Target, a ribosomal protein S18 acetylase RimI-like enzyme: MNNATRAKASAVSIRPATVDDAPLLMNAIVGLAEHIGEADGVACTEADLRQFGFGDNPAYEAVIAEADQEFVGMCLFFPIFSTWYGRPGVFVQDLYVDQHFRSLGIGELLLRHVARLSREKGGVYMRLAVDEHNERAHPFYTGLGFAWTHDQRSYIAGGRTFAALCEAIGERT

Starting design, a 64-residue minibinder: FNGKLETMKEYKEYAFEQLPTVNAKDITEIEHVLLTDDDTGDEYYLFDFLMKDGVTHYVKVYQN

Predicted starting complex, target first:
């Protein structure tokens, strides 16, 4: 070679999601569910994402990762608070990387970006949950230093159970 | 001549070259950190270019 080889480099852009990104977010959510065989169980719709993510009091936030102006991943997250730390943190609901880019560190980059966003708001920790049968996800997170909180069980009251909890005492019928 | 990057100024300039559509006047902050590629063990600089519009451009630059 007559000249030295140029140094290896790559570029990824991460931006806030906008309401117009709802189809990209929805496709990523379905793609994650398909990975674990649960796609048919996804009740969330694009309309739900628009309604609950982009109004005055959003229930979630999201960022979009792009390379060469192509979608390569996203992270959907929301703020949480710890009474143990007395500090905010962030819960990562969905971390999606396009399968063609999964070995290129984009997942870690998205988590780094979201952690820094949280830190700017006083955040000191990040939480997430992984389906126990998602074989690739567990070593990914433990390799980044996440600790499994095996001493807690997660409980949910949904459907009729949640509705029953909302029932007013003494309300006339 | 050479293509070898030796100084932080050279690394930063090379990182910016990977962003041909970005105008320098639109950059609000540039930061960097030295990291290790989990797959190869190679060290690289991760540059982040913070834009006024809320976009962040991340550029990995490996040593050659």
């Amino acid at each position: 070679m007559n000249n030295a080889t140029r140094a290896k480099a790559s570029a990824v852009s991460i931006r806030p999601a906008t309401v117009d990104d709802a189809p990209l977010l929805m496709n990523a959510i379905v793609g994650l569910a398909e990975h674990i065989g649960e796609a048919d169980g996804v009740a969330c719709t694009e309309a739900d994402l628009r309604q609950f993510g982009f109004g005055d009091n959003p229930a979630y936030e999201a960022v979009i990762a792009e390379a060469d102006q192509e979608f390569v991943g996203m992270c959907l997250f929301f703020p949480i608070f710890s009474t143990w730390y007395g500090r905010p943190g962030v819960f990562v609901q969905d971390l999606y990387v396009d399968q063609h880019f999964r070995s290129l560190g984009i997942g870690e980059l998205l988590l780094r970006h979201v952690a820094r966003l949280s830190r700017e708001k006083g955040g000191v920790y990040m939480r997430l949950a992984v389906d126990e049968h998602n074989e690739r996800a567990h070593p990914f997170y433990t390799g980044l230093g996440f600790a499994w909180t095996h001493d807690q069980r997660s409980y949910i009251a949904g459907g009729r159970t949640f509705a029953a909890l909302c029932e007013a005492i003494g309300e006339r019928t | 001549f050479n293509g070898k990057l030796e100084t932080m100024k050279e690394y930063k300039e090379y990182a910016f070259e990977q962003l041909p559509t970005v105008n320098a006047k639109d950059i609000t902050e540039i930061e960097h950190v030295l990291l290790t590629d989990d797959d190869t063990g190679d060290e690289y600089y991760l540059f982040d270019f913070l834009m006024k519009d809320g976009v962040t451009h991340y550029v990995k630059v490996y040593q050659n």

The site combined the target's N-terminal loop and strand, T5 to P16, with a neighbouring helical surface bearing L104, E108, L109, R112, H113 and R116. The binder's third strand paired with the N-terminal stretch through backbone hydrogen bonds, while side chains from its sheet faced the helical surface. All structures and binding effects described here were computed, not measured.

Each candidate was made from the best design so far, called the reference, and compared with it.

## Candidate 1: L5P/T56V

With L5P/T56V, predicted affinity increased, and both replacements were carried forward. In the third strand, V56 kept threonine's backbone hydrogen bond to target I14 and added packing against target H113, plausibly helped by the exchange of a hydroxyl for a methyl group. In the binder's N-terminal loop, P5 only grazed target A7, where leucine had packed, but G3 gained a backbone bond to A7 and K4 settled against target T5. Either replacement could have supplied the benefit.

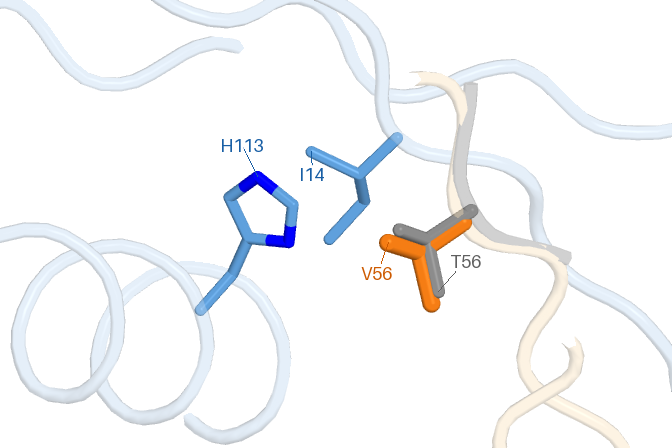
T56V is shown with target I14 and H113, with the old side chain gray, the new one orange and target residues blue. The close-ups each come from a single predicted structure, whose polar contacts are dashed; the text counts only contacts that most of the models share.

## Candidate 2: V59L/K60E

V59L/K60E ranked far lower and was dropped. In the reference's third strand, V59 lightly touched target S10 and A11, while K60 hydrogen-bonded to the backbones of target S10 and L104. The candidate could not be placed reliably, so its contacts were unknown. Glutamate cannot donate a hydrogen bond as lysine does, which offered one possible explanation.

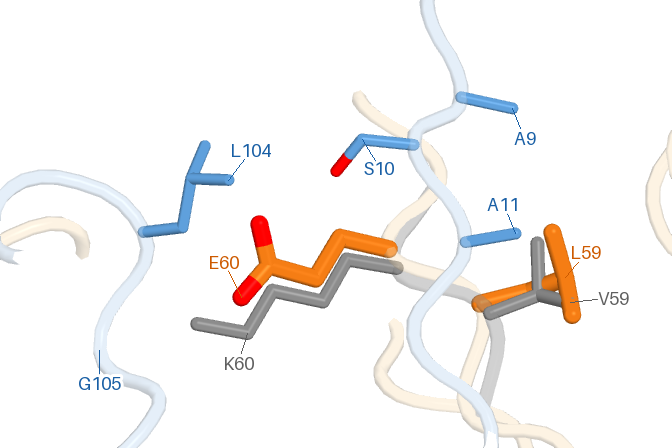
V59L/K60E is shown with target A9, S10, A11, L104 and G105.

## Candidate 3: D38R

The D38R candidate was predicted to bind more tightly and became the reference. Aspartate in this binder loop had placed a negative charge near target E108. Arginine instead packed against target G143 and L144. Relief of repulsion and the added packing probably outweighed the loss of the salt bridge from binder D48 to target R116.

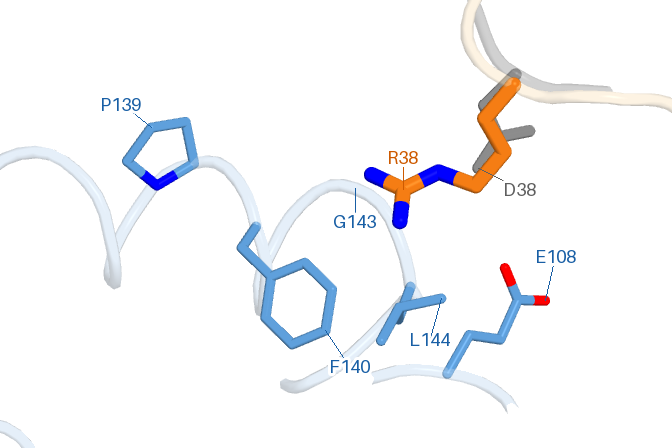
D38R is shown with target E108, G143 and L144.

## Candidate 4: V55A

V55A left predicted affinity about the same and was not kept. Valine in the third strand had only brushed target S13, I14 and R15, whereas alanine rested against R15. The larger side chain apparently offered no net advantage.

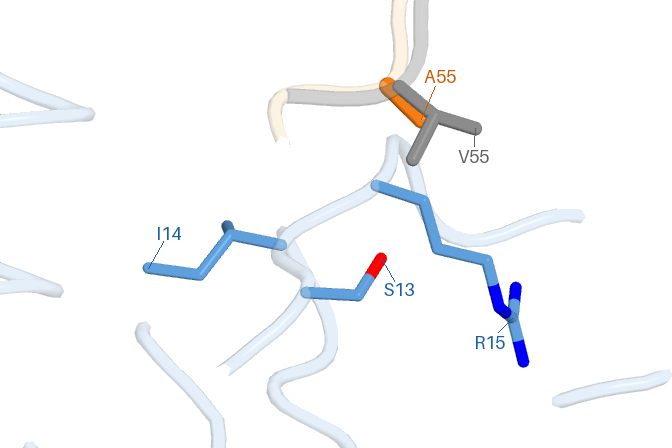
V55A is shown beside target S13, I14 and R15.

## Candidate 5: G3D/K60M

Predicted binding was weaker with G3D/K60M, so the reference stood. In the loop, D3 kept the backbone bond to target A7 and packed against target R6. M60 stayed paired with target S10 and packed against it, but lost the hydrogen bond to target L104, a possible cost of removing lysine's amino group. Binder E17 also lost its salt bridge to R6, while D48 regained its bridge to target R116, leaving the cause uncertain.

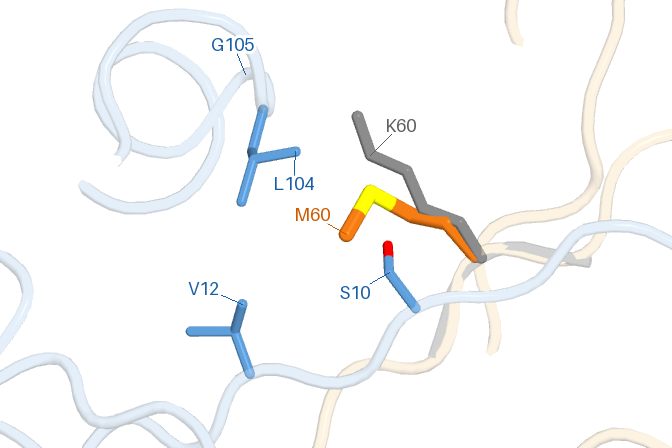
K60M is shown with target S10, V12, L104 and G105.

## Candidate 6: V56I/K60R

V56I/K60R ranked lower and was set aside. I56 made the same contacts as valine. R60 retained the positive charge and strand pairing but not the bond to target L104, suggesting that charge alone could not stand in for lysine's geometry. Elsewhere, binder R38 gained a salt bridge to target E108, and D48 switched from target R112 to R116.

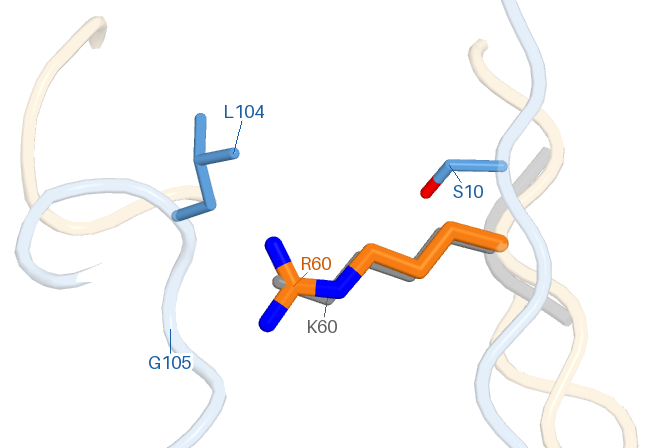
K60R is shown with target S10, L104 and G105.

## Candidate 7: V33E/D48M

Predicted affinity increased with V33E/D48M, and both replacements entered the reference. In the first strand, valine had scarcely reached target R112, whereas E33 formed a salt bridge with it. In the second strand, M48 gave up aspartate's bridge to that arginine and only skimmed target R116, and binder L46 stopped packing against R112. The arginine's acidic partner thus moved to a perhaps better position, although neither replacement was tested alone.

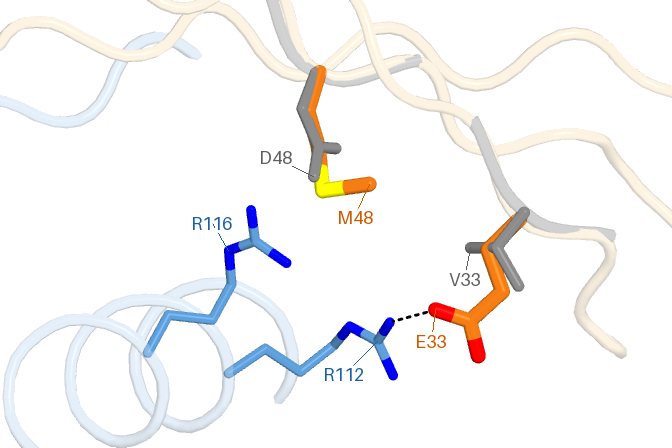
V33E/D48M is shown with target R112 and R116.

## Candidate 8: L35A

L35A ranked about level with the reference, and leucine stayed. Shortening this first-strand side chain removed its packing against target R112 and left no persistent contact. That packing seemed to matter little, perhaps because binder E33 already engaged the arginine.

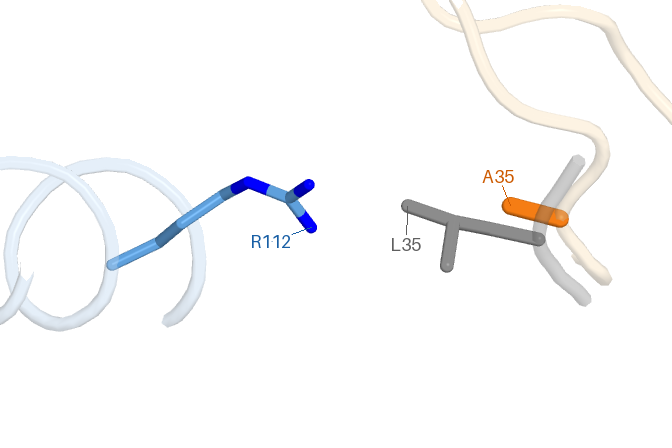
L35A is shown beside target R112.

## Candidate 9: K60F/V61H

The K60F/V61H candidate was predicted to bind far more weakly and was discarded. F60 kept the strand pairing and packed against target V12 and L109, but lost the bond to L104. H61 lacked valine's light contact with target A7 to A9. Binder G3 and Y14 also lost their hydrogen bonds to A7, and K4 left target T5. The added hydrophobic contact apparently could not offset these losses.

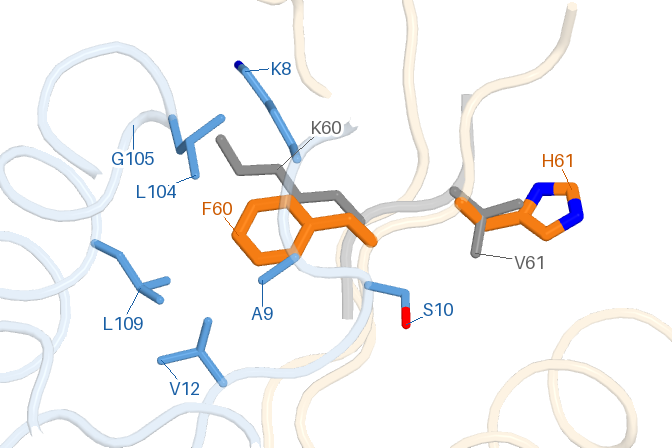
K60F/V61H is shown with target K8, A9, S10, V12, L104 and L109.

## Candidate 10: P5A/E31I

P5A/E31I caused a large decrease in predicted affinity, and neither was kept. In the first strand, E31 had formed a salt bridge with target R116, while uncharged isoleucine found no lasting contact. Binder A5 lost proline's faint contact with target A7, and nearby G3 and K4 lost their contacts too. The missing charge pair, a more flexible loop, or both may have been responsible.

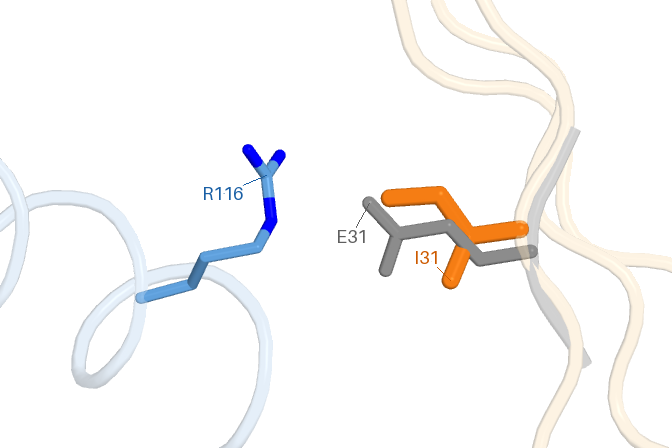
E31I is shown beside target R116.

## Candidate 11: K4R/V59M

With K4R/V59M, predicted binding was much weaker, leaving the reference unchanged. R4 packed against target R6 instead of T5, and binder G3 lost its backbone bond to target A7. M59 lay against target A9 to A11, making more contact than valine had, and binder Y14 also reached A9. The contacts did not readily explain so large a decline.

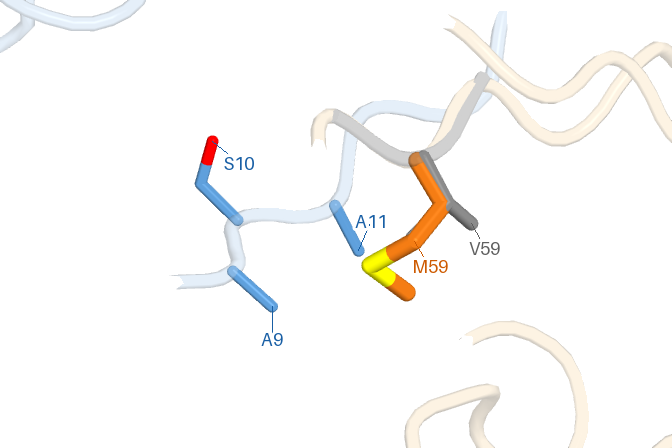
V59M is shown with target A9, S10 and A11.

## Candidate 12: K4T/Y62Q

K4T/Y62Q ranked far lower and was dropped. In the third strand, Q62 preserved the backbone bond to target K8 but lost tyrosine's packing there, plausibly because glutamine offers less flat, nonpolar surface. T4 no longer touched target T5. Although binder N64 gained contacts with target R6 and K8, binder G3, E17 and K60 lost their bonds to target A7, R6 and L104, respectively, so the cost may have been spread across the interface.

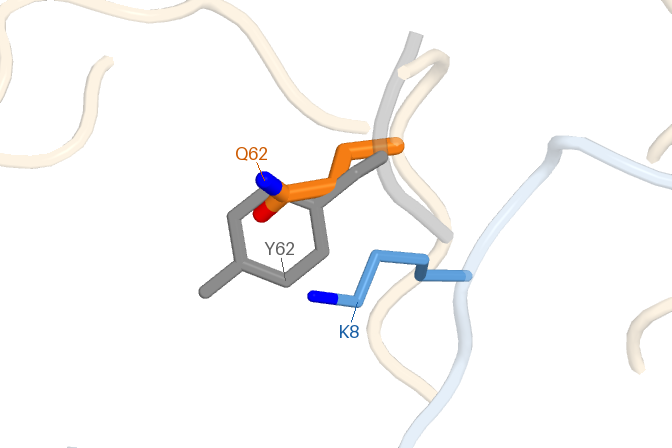
Y62Q is shown beside target K8.

## Candidate 13: K60N/V61I

Predicted affinity decreased with K60N/V61I, and the pair was not retained. I61 grazed target A7 to A9 just as valine had. N60 stayed paired with target S10 but lacked the bond to target L104. Asparagine can donate hydrogen bonds, but was probably too short to make this one.

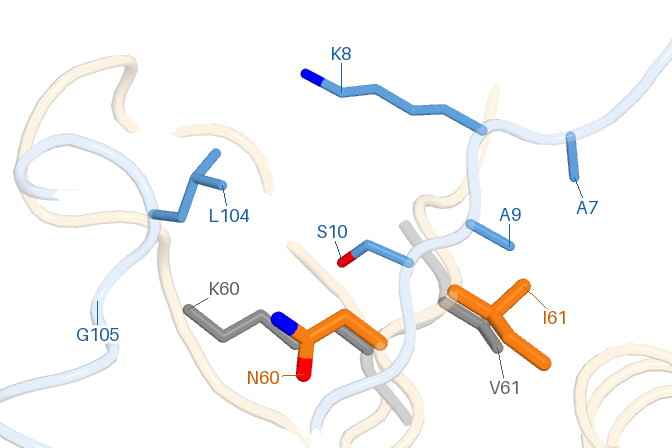
K60N/V61I is shown with target A7 to S10, L104 and G105.

## Candidate 14: N2Y/Y58F

The N2Y/Y58F candidate was predicted to bind much more weakly and was set aside. F58 kept the backbone bond to target V12 and the packing against target I14, L109 and H113, but without a hydroxyl it lost the hydrogen bond to H113. That bond was a plausible cause. However, although Y2 touched target R6 as lightly as asparagine had, neighbouring G3 lost its bond to target A7, so the loop may have contributed.

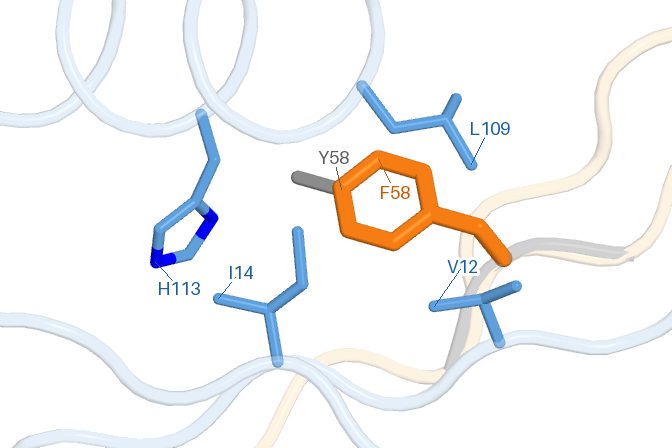
Y58F is shown with target V12, I14, L109 and H113.

## Candidate 15: E33F/K60S

E33F/K60S ranked lower, and the reference was retained. F33 exchanged the salt bridge with target R112 for a glancing contact with R116. The short S60 remained paired with target S10 but missed L104. Either polar loss could have mattered, and new packing of binder M48 against R116 apparently did not compensate.

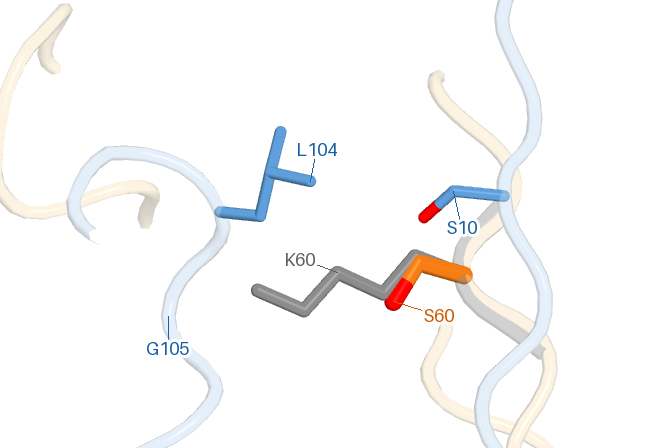
K60S is shown with target S10, L104 and G105.

## Candidate 16: Y14F/R38D

Predicted binding was far weaker with Y14F/R38D, and neither was kept. In the binder's helix, F14 packed against target A7 and A9 but lacked tyrosine's hydrogen bond to the A7 backbone. In the reference, R38 formed a salt bridge with target E108, bonded to the G143 backbone and packed against L144. Aspartate put a negative charge back beside E108, probably undoing the benefit seen in candidate 3. Binder G3 and E17 also lost their bonds to the target, while F1 gained a backbone hydrogen bond to target R6.

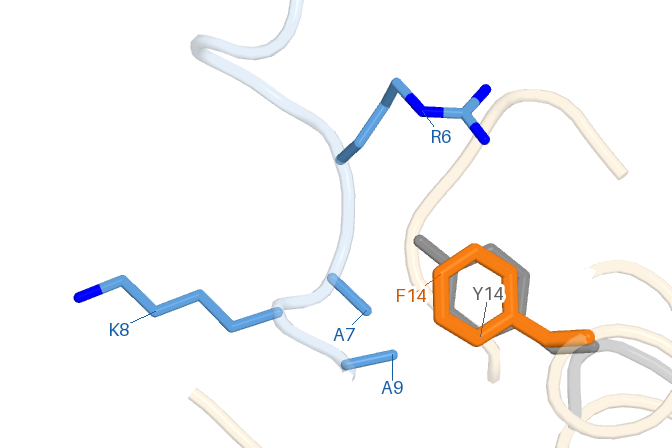
Y14F is shown with target R6, A7, K8 and A9.

## The final design

The best design was candidate 7, carrying L5P/V33E/D38R/D48M/T56V. It ranked far higher than the start, and its interface was modelled with confidence.

Final sequence: FNGKPETMKEYKEYAFEQLPTVNAKDITEIEHELLTDRDTGDEYYLFMFLMKDGVVHYVKVYQN

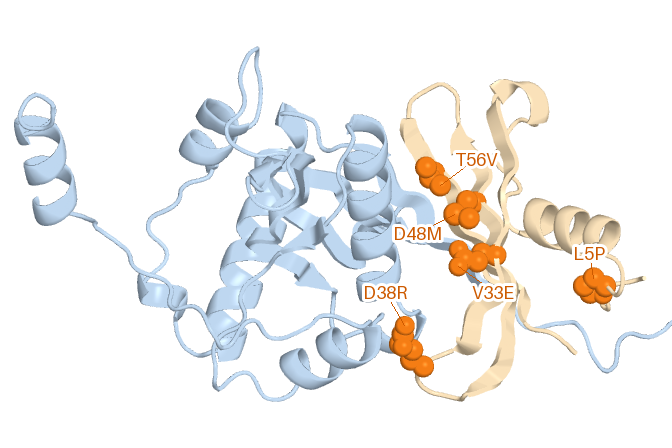
The whole final complex is shown with the target pale blue, the binder pale orange and side chains that differ from the start as orange spheres.

Against this target, the predictions favored a binder strand paired with target K8 to I14 through positions 56, 58, 60 and 62. The preferred side chains were valine at 56 against target H113, tyrosine at 58 to pack against and bond to that histidine, lysine at 60 to reach the target's L104 backbone, and tyrosine at 62 against target K8. Binder G3 and Y14 held target A7, with proline at 5 possibly steadying the loop. Around the strand, the predictions favored complementary charges: glutamates at 31 and 33 facing target R116 and R112, and arginine at 38 near target E108.

Of these preferences, only the one at 38 was isolated by a single replacement, and the rest were inferred from pairs. Positions 35 and 55 tolerated alanine. The predictions argued against an acid at 38, replacing K60, stripping the hydroxyls from Y14 and Y58, and trading well-placed polar contacts for hydrophobic bulk.